# Designing a minibinder against an Asgard SnoaL-like protein

The target is a SnoaL-like domain-containing protein from the Asgard group of archaea, and the sequence shown may be just one domain of it.

Target sequence: MNSADIDGVKKTLQIYFEGNKELDSKKILSVWDEDLKIISTEKTQGPPAWIEMEEYYRKEINNDMTQWGIEFDVITTDIFRNCASVRVDVKYRVGSRNFKETQFLHLLKKGDELIIYSKIFTCY

The site spans a helix, neighboring strands and their loops, mixing aromatic and other nonpolar side chains with charged ones. An 83-residue minibinder meets it mainly through its own helix 2.

Starting binder sequence: SFEEQTPEEREAEKKELAKEMKELFKKARDLKKQIKENKNTLSKEELDKLKNEYGEAKMILFLIEKKFPGLFKKFPKQLKEIN

Predicted structure:
Amino acid sequence: MNSADIDGVKKTLQIYFEGNKELDSKKILSVWDEDLKIISTEKTQGPPAWIEMEEYYRKEINNDMTQWGIEFDVITTDIFRNCASVRVDVKYRVGSRNFKETQFLHLLKKGDELIIYSKIFTCY
Amino acid sequence: SFEEQTPEEREAEKKELAKEMKELFKKARDLKKQIKENKNTLSKEELDKLKNEYGEAKMILFLIEKKFPGLFKKFPKQLKEIN
Repeated sequence: MNSADIDGVKKTLQIYFEGNKELDSKKILSVWDEDLKIISTEKTQGPPAWIEMEEYYRKEINNDMTQWGIEFDVITTDIFRNCASVRVDVKYRVGSRNFKETQFLHLLKKGDELIIYSKIFTCY
Repeated sequence: SFEEQTPEEREAEKKELAKEMKELFKKARDLKKQIKENKNTLSKEELDKLKNEYGEAKMILFLIEKKFPGLFKKFPKQLKEIN
């Protein structure tokens, strides 16, 4: 594992986190693979209702909010060859409500960049 | 330390959040109506405040559905009203 691989993961995560904080779908999509898979522990397999909800989130919510409270805590990063596995704990604050989830992000090298290829998450 | 919910606690939370979803859908619908009806008469600052409240209501609805998938299916008319 070399410093360029670590820097690549950090760059991708920074764009992903900034996109979420800013509700900027263009930034989020720029580090997502076109074939991205998102899987919740509450759902196994089938048509990805979560992809439809992620698209709703980007189209409708980004246009109506200027900011929200979101915090990311990178718990683990494992980099080997052309892939990485990252655990991120996420806290959302909207009004008086708090929501939490853990995301496991898997990244693959595509050209000179590391791109998020899958997200498995659990809400608690 | 983290403590896992029992199935009973989780079901109770789901029922509570479903009740809150009903109120949140009403709030979002009312905010959408206010924005539409007043966009030409409110200051930019006042209009932005309404839009932010509208977005917050929709974000909370999304986060509830994310935690308990399938609840939106119980509110198909209301979901359509705020899209």

All structures here are computed, and each change in binding reflects how a structure prediction model rates the interface, with nothing measured. Every trial makes substitutions in the binder and is compared with the parent sequence, the best design up to that point.

## The middle of helix 2

Q: What does F62W/E65S do in trial 1?

A: Predicted affinity is essentially unchanged. Binder F62 lies against target M53 and Y57, while the larger tryptophan keeps Y57 and trades M53 for E54, W68 and Y92. Position 65 only grazes the target with either side chain. There seems to be room for a bigger ring, but the pair offers no advantage and is not kept.

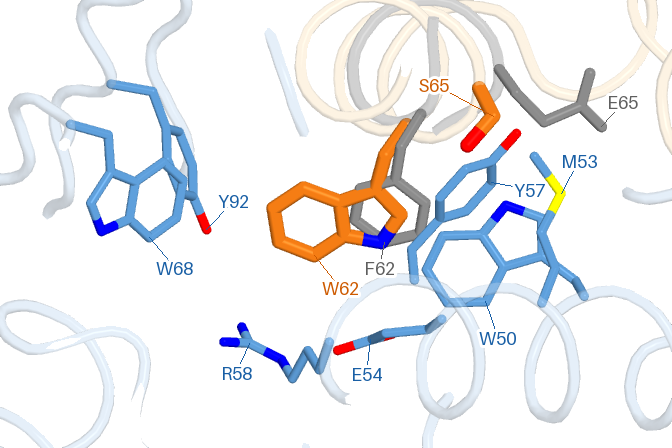
F62W/E65S near target W50, M53, Y57, W68 and Y92, with old side chains gray, new ones orange and target residues blue. Dashes in these pictures mark polar contacts in a single prediction; the text follows the consensus of the predictions, so the two can differ.

Q: Trial 2 places two acids on helix 2, K58E/L63D. How does it fare?

A: It brings a large predicted loss, and the model cannot place the binder reliably. Binder K58 forms a salt bridge with target E60, which a glutamate would likely repel. Binder L63 rests on target Y92 and F99, where burying an aspartate should be costly. Either could be responsible.

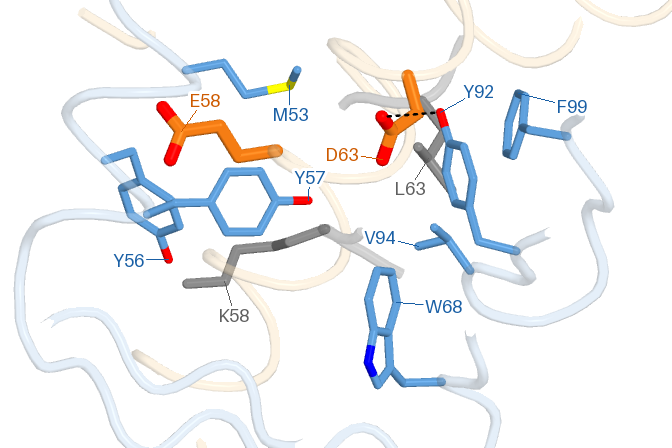
K58E/L63D near target Y56, Y57, Y92 and F99.

Q: What follows from K58Y/M59Y in trial 3?

A: The pair is predicted to destabilize the complex, and the binder shifts. Its Y58 gives up the salt bridge without finding a stable partner. Binder M59 nestles among target Y57, I61, M65, W68 and V94, but tyrosine retains only Y57 and M65, adding a hydrogen bond to target R58. The rigid ring may fit this pocket poorly.

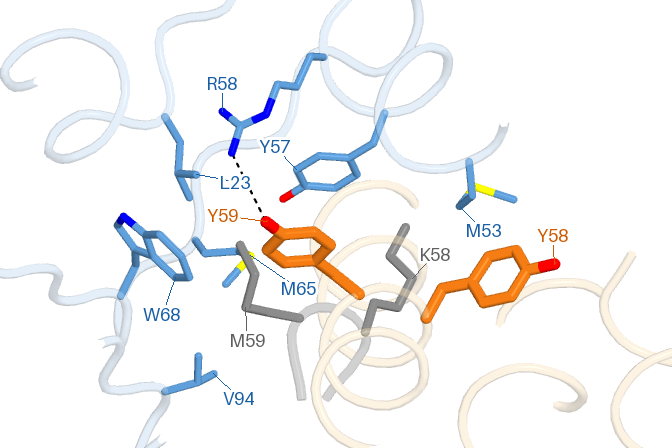
K58Y/M59Y near target Y57, R58, M65, W68 and V94.

Q: Trial 4 combines M59I with P69R, in the loop after helix 2. What is the result?

A: The variant scores level with the parent sequence, which stays. Binder I59 holds target I61, W68 and V94 but lets go of Y57 and M65. Binder R69 keeps proline's contact with target W50 and exchanges E42 for K43 and P47. Both may be tolerated, or their effects may cancel.

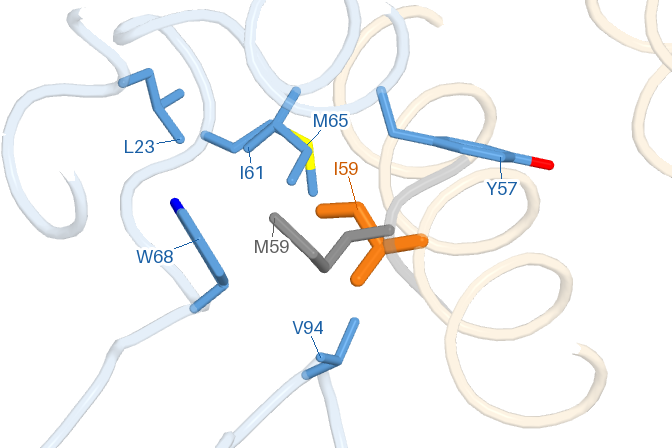
M59I among target Y57, I61, M65, W68 and V94.

## Toward the ends of helix 2

Q: How does the model judge N52Y/K66A in trial 5?

A: This binder is far less likely to bind, by the model, which finds no dependable placement. Binder N52 only brushes the target loop from D64 to Q67. Binder K66 lies along target W50, F121 and C123, hydrogen-bonds to Y92 and pairs with E101. Alanine is too short for these roles, making it the likelier cause.

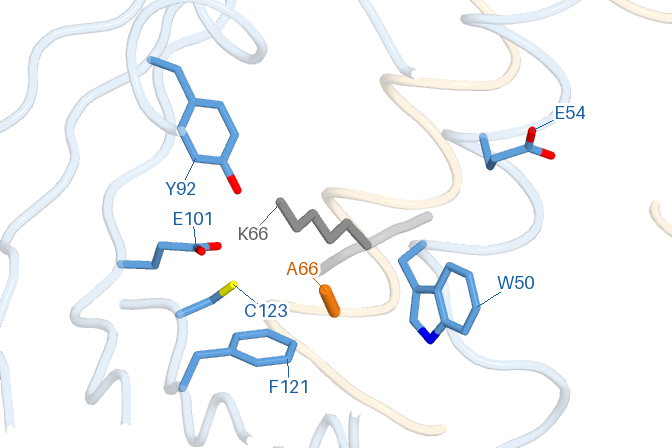
K66A near target W50, Y92, E101, F121 and C123.

Q: And E56I/K66M, in trial 6?

A: Predicted affinity falls sharply, again without a trustworthy structure. Binder E56 sits against target V94, a reasonable neighbor for isoleucine. Methionine can mimic the nonpolar stem of binder K66, but not its charged tip. Together with trial 5, this suggests that the charge facing target E101 matters, although neither trial changes K66 alone.

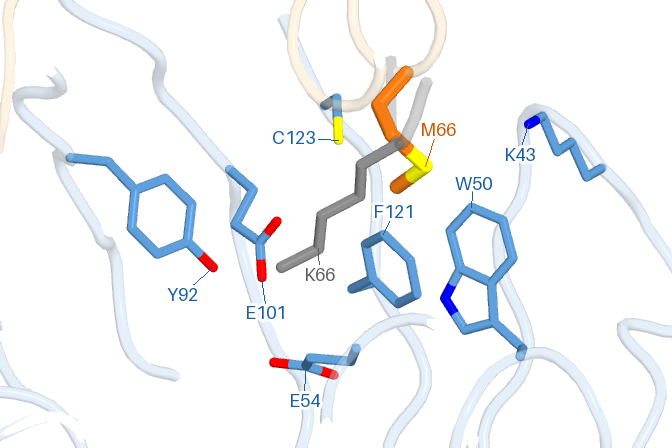
K66M near target W50, Y92, E101 and F121.

Q: Trial 7 makes E56Y/F62I. What happens?

A: The result is a predicted loss, with the binder repositioned. Its tyrosine still meets target V94, while I62 touches target W50 and M53 instead of M53 and Y57. Binder R10 loses its salt bridge to target E42, and binder K66 its hydrogen bond to target Y92. The changed shapes may unseat these more distant pairings.

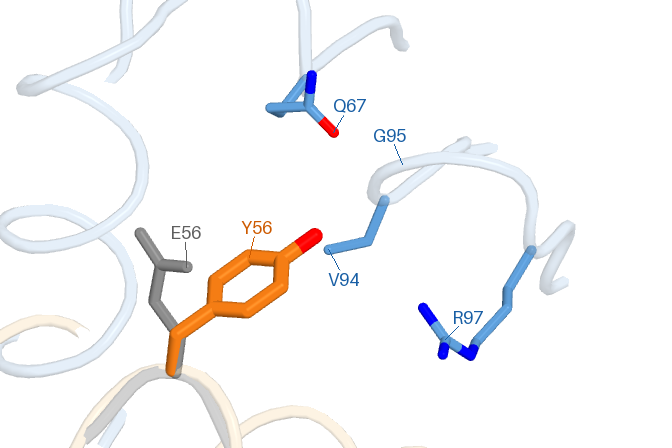
E56Y near target Q67, V94 and R97, with the old binder laid onto the new pose.

## Helix 1 and the central contact face

Q: Where does E20L/M59L leave the design in trial 8?

A: It scores below the parent sequence. Binder E20, on helix 1, forms a salt bridge with target R97, which leucine can merely lean against. Binder L59 keeps target I61, W68 and V94, just as isoleucine does in the neutral trial 4. That points tentatively to the missing salt bridge.

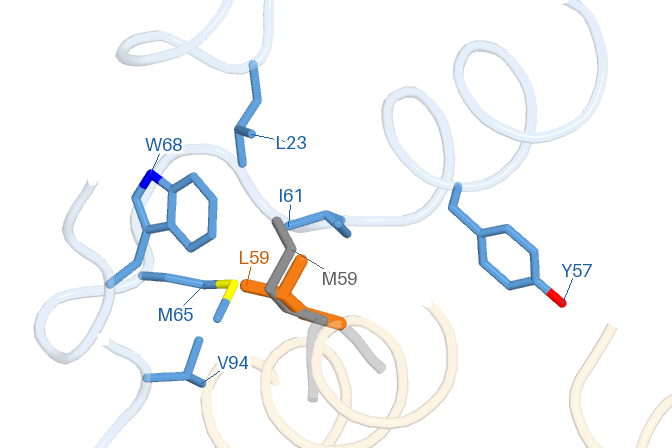
M59L among target Y57, I61, M65, W68 and V94.

Q: What is the effect of E20W/F62Q in trial 9?

A: It is predicted to destabilize the complex severely, leaving the binding mode uncertain. Tryptophan removes the acid facing target R97, and glutamine puts a polar amide where a ring covers target M53 and Y57. Both plausibly hurt, and their shares cannot be separated.

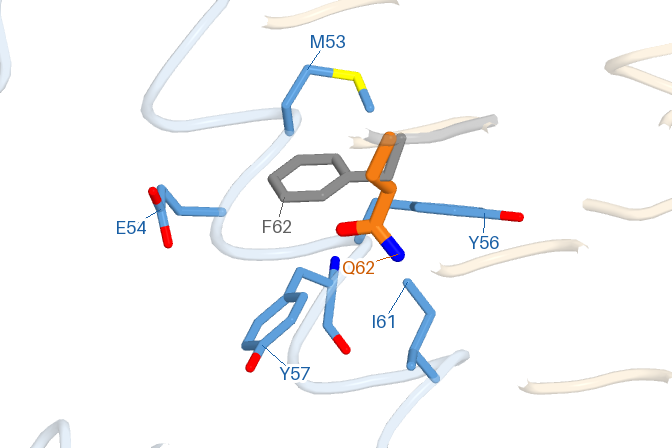
F62Q near target M53 and Y57, with the variant laid onto the earlier design's pose.

Q: Trial 10 pairs L17I on helix 1 with I82A near the C-terminus. How does it compare?

A: Predicted affinity decreases. Neither position touches the target consistently, before or after, and binder P76 and L79 even gain contact with target M53 and Y57, respectively. The contacts do not explain this loss.

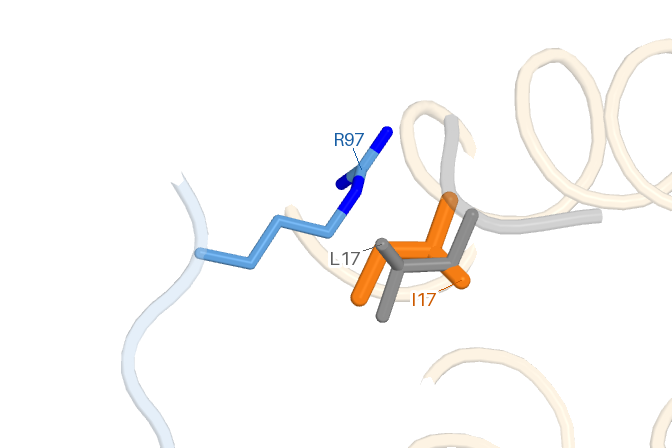
L17I shown with target R97.

Q: What about E56V/F72Y in trial 11?

A: The model sees little difference, so the parent sequence stands. Binder V56 adds target Q67 to the existing V94 contact, while the loop residue at binder position 72 leaves target M53 on becoming tyrosine. A small benefit and a small cost may offset each other.

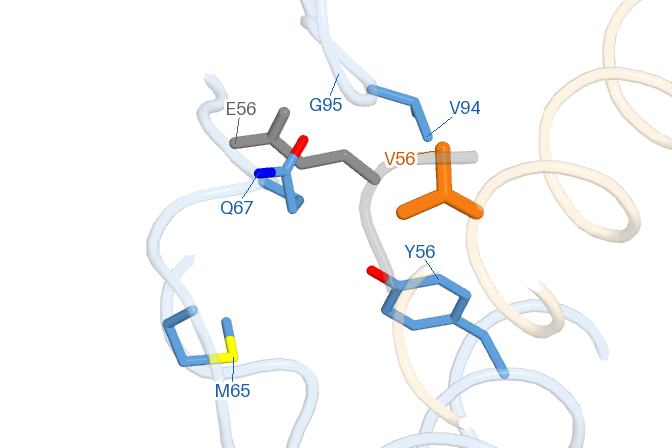
E56V near target M65, Q67 and V94.

Q: Trial 12 introduces L17E/K58F. What is the outcome?

A: It gives a predicted gain, and both substitutions enter the parent sequence. Where leucine has no regular partner, binder E17 forms a salt bridge with target R97, joining binder E20. Binder F58 surrenders the bridge to target E60 but settles against M53, Y56 and Y57, a surface suited to a nonpolar ring. Binder R10 and K67 also gain hydrogen bonds to the target backbone at C123 and Y124, respectively.

Neither substitution can claim the gain alone. Tyrosine at 58 finds no such seat in trial 3, perhaps because of its hydroxyl or the accompanying M59Y.

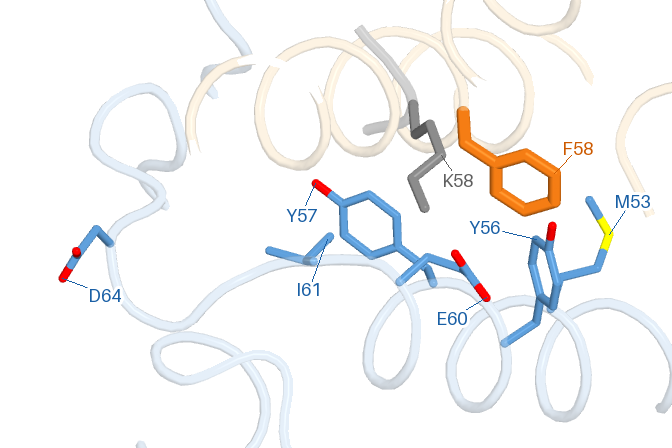
K58F near target M53, Y56, Y57 and E60.

## The target's strands and flanking loops

Q: How does L63M/I82Y perform in trial 13?

A: Predicted affinity holds steady, and the pair is not adopted. Binder M63 preserves leucine's contacts with target Y92 and F99 and also reaches W68. Binder position 82 loses a faint touch on target Y56. Unlike the aspartate of trial 2, methionine keeps position 63 nonpolar, which may be what this aromatic patch needs.

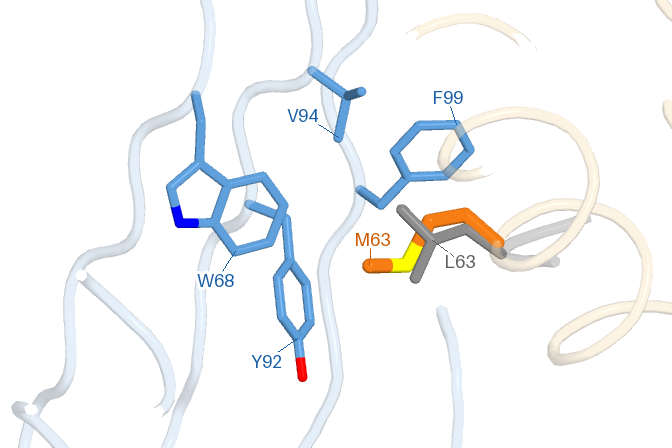
L63M near target W68, Y92 and F99.

Q: Trial 14 replaces two basic residues through R10I/K67I. What follows?

A: The variant scores far below the parent sequence. Binder R10 pairs with target E42 and hydrogen-bonds to the C123 backbone, and isoleucine does neither. Binder I67 lies against target F99, C123 and Y124 but lacks lysine's hydrogen bond to the Y124 backbone. Binder F2 also pulls away from target D89, K91 and K100. Nonpolar contact apparently cannot replace these polar anchors.

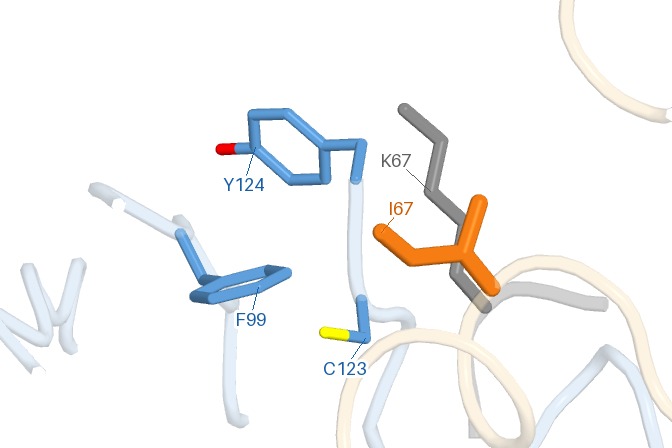
K67I near target F99, C123 and Y124.

Q: What does F25Y/E56I do in trial 15?

A: It is predicted to stabilize the complex and is carried forward. Binder position 25, on helix 1, stays clear of the target. Binder I56 extends glutamate's V94 contact to target M65 and Q67, and binder N52 gains a hydrogen bond to the target T66 backbone. Farther off, binder F75 meets target M53 and binder K80 pairs with target E52.

Isoleucine's fit is the likelier explanation, though F25Y may act indirectly. The result also points to K66M as the trouble in trial 6.

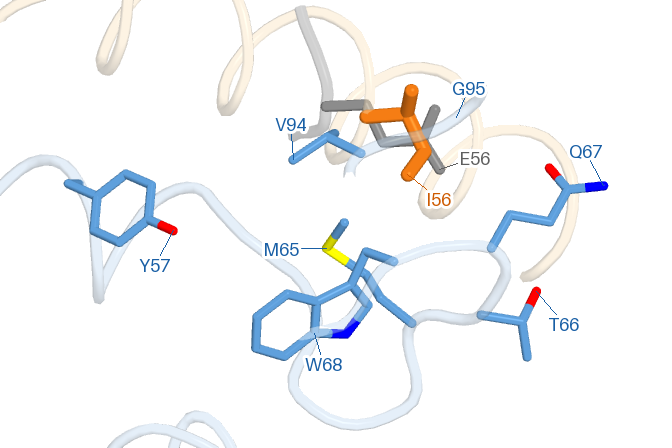
E56I near target M65, Q67 and V94.

Q: Trial 16 makes N52F/E65M on helix 2. How does it fare?

A: A large predicted loss results. Binder N52 now touches target M65 and hydrogen-bonds to both the backbone and side chain of T66, whereas phenylalanine merely contacts Q67. At binder position 65, methionine keeps glutamate's contact with target W50 but drops M53. The lost hydrogen bonds are a plausible cause, although E65M may contribute.

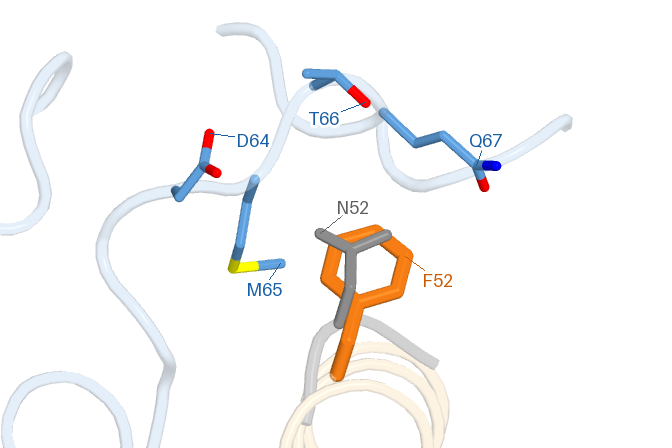
N52F beside target D64, M65, T66 and Q67.

Q: What comes of E17K/I56E in trial 17?

A: The binder is less likely to bind, by the model. Its K17 loses the salt bridge to target R97, as expected when like charges meet. Restoring glutamate at binder position 56 gives up target M65 and Q67, leaving V94. This supports the readings of trials 12 and 15 without separating the two effects.

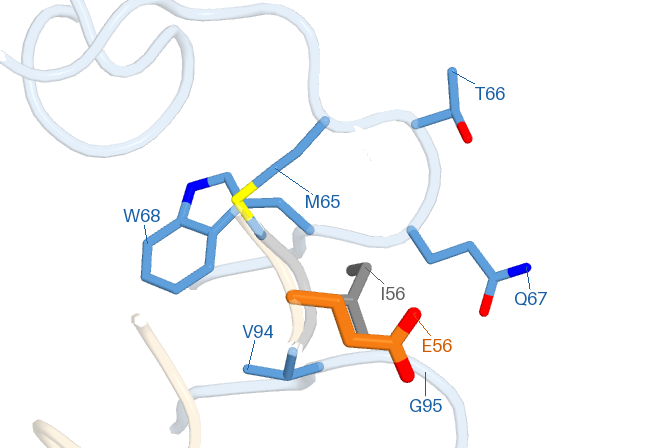
I56E near target M65, Q67 and V94.

Q: Trial 18 combines Q5F, in the N-terminal loop, with K67D. What is the result?

A: Predicted affinity drops steeply, and no reliable complex emerges. Binder Q5 only skims target Y124, while binder K67 lies along target C123 and Y124 and donates a hydrogen bond to the latter's backbone. Aspartate, like isoleucine in trial 14, cannot donate that bond, so K67D is the stronger suspect.

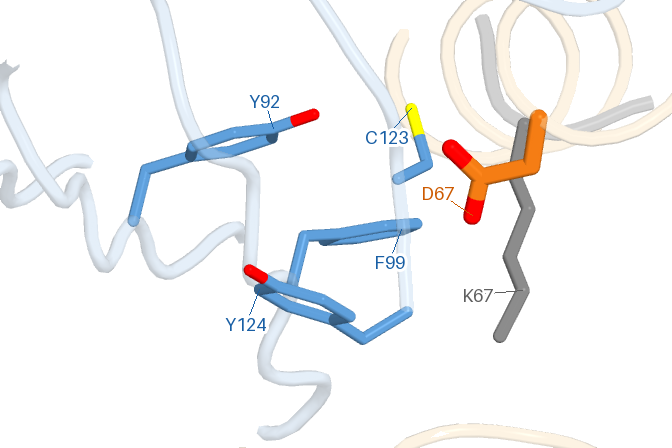
K67D near target F99, C123 and Y124.

## The interface as a whole

The best design comes from trial 15 and carries L17E/F25Y/E56I/K58F. It scores far above the starting binder, and the model is confident in its interface.

Final binder sequence: SFEEQTPEEREAEKKEEAKEMKELYKKARDLKKQIKENKNTLSKEELDKLKNEYGIAFMILFLIEKKFPGLFKKFPKQLKEIN

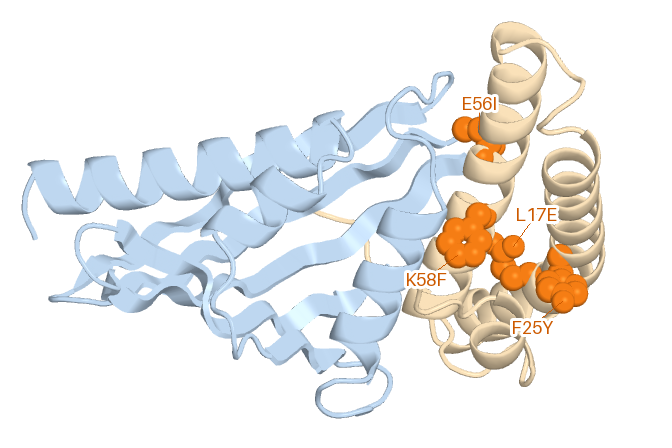
The final complex, with the target pale blue, the binder pale orange and side chains that differ from the start as orange spheres.

Since substitutions come in pairs, preferences at single positions are inferences. The predictions favor a nonpolar face on binder helix 2: I56 against target M65 and V94, F58 against target Y56 and Y57, and M59 in the pocket by target W68. They also favor an aromatic ring at binder position 62, near target M53 and E54, and leucine or methionine at 63, over target Y92 and F99.

Around this core, the model prefers matched polar groups. Binder E17 and E20 face target R97, binder R10 meets target E42, and binder K66 reaches target E101. Binder N52 and K67 supply hydrogen bonds to target T66 and the Y124 backbone.

The predictions argue against acids at binder positions 58, 63 and 67, a positive charge at 17, and tyrosine at 56 or 59. The steepest predicted losses come when polar anchors are removed or the nonpolar core is made polar.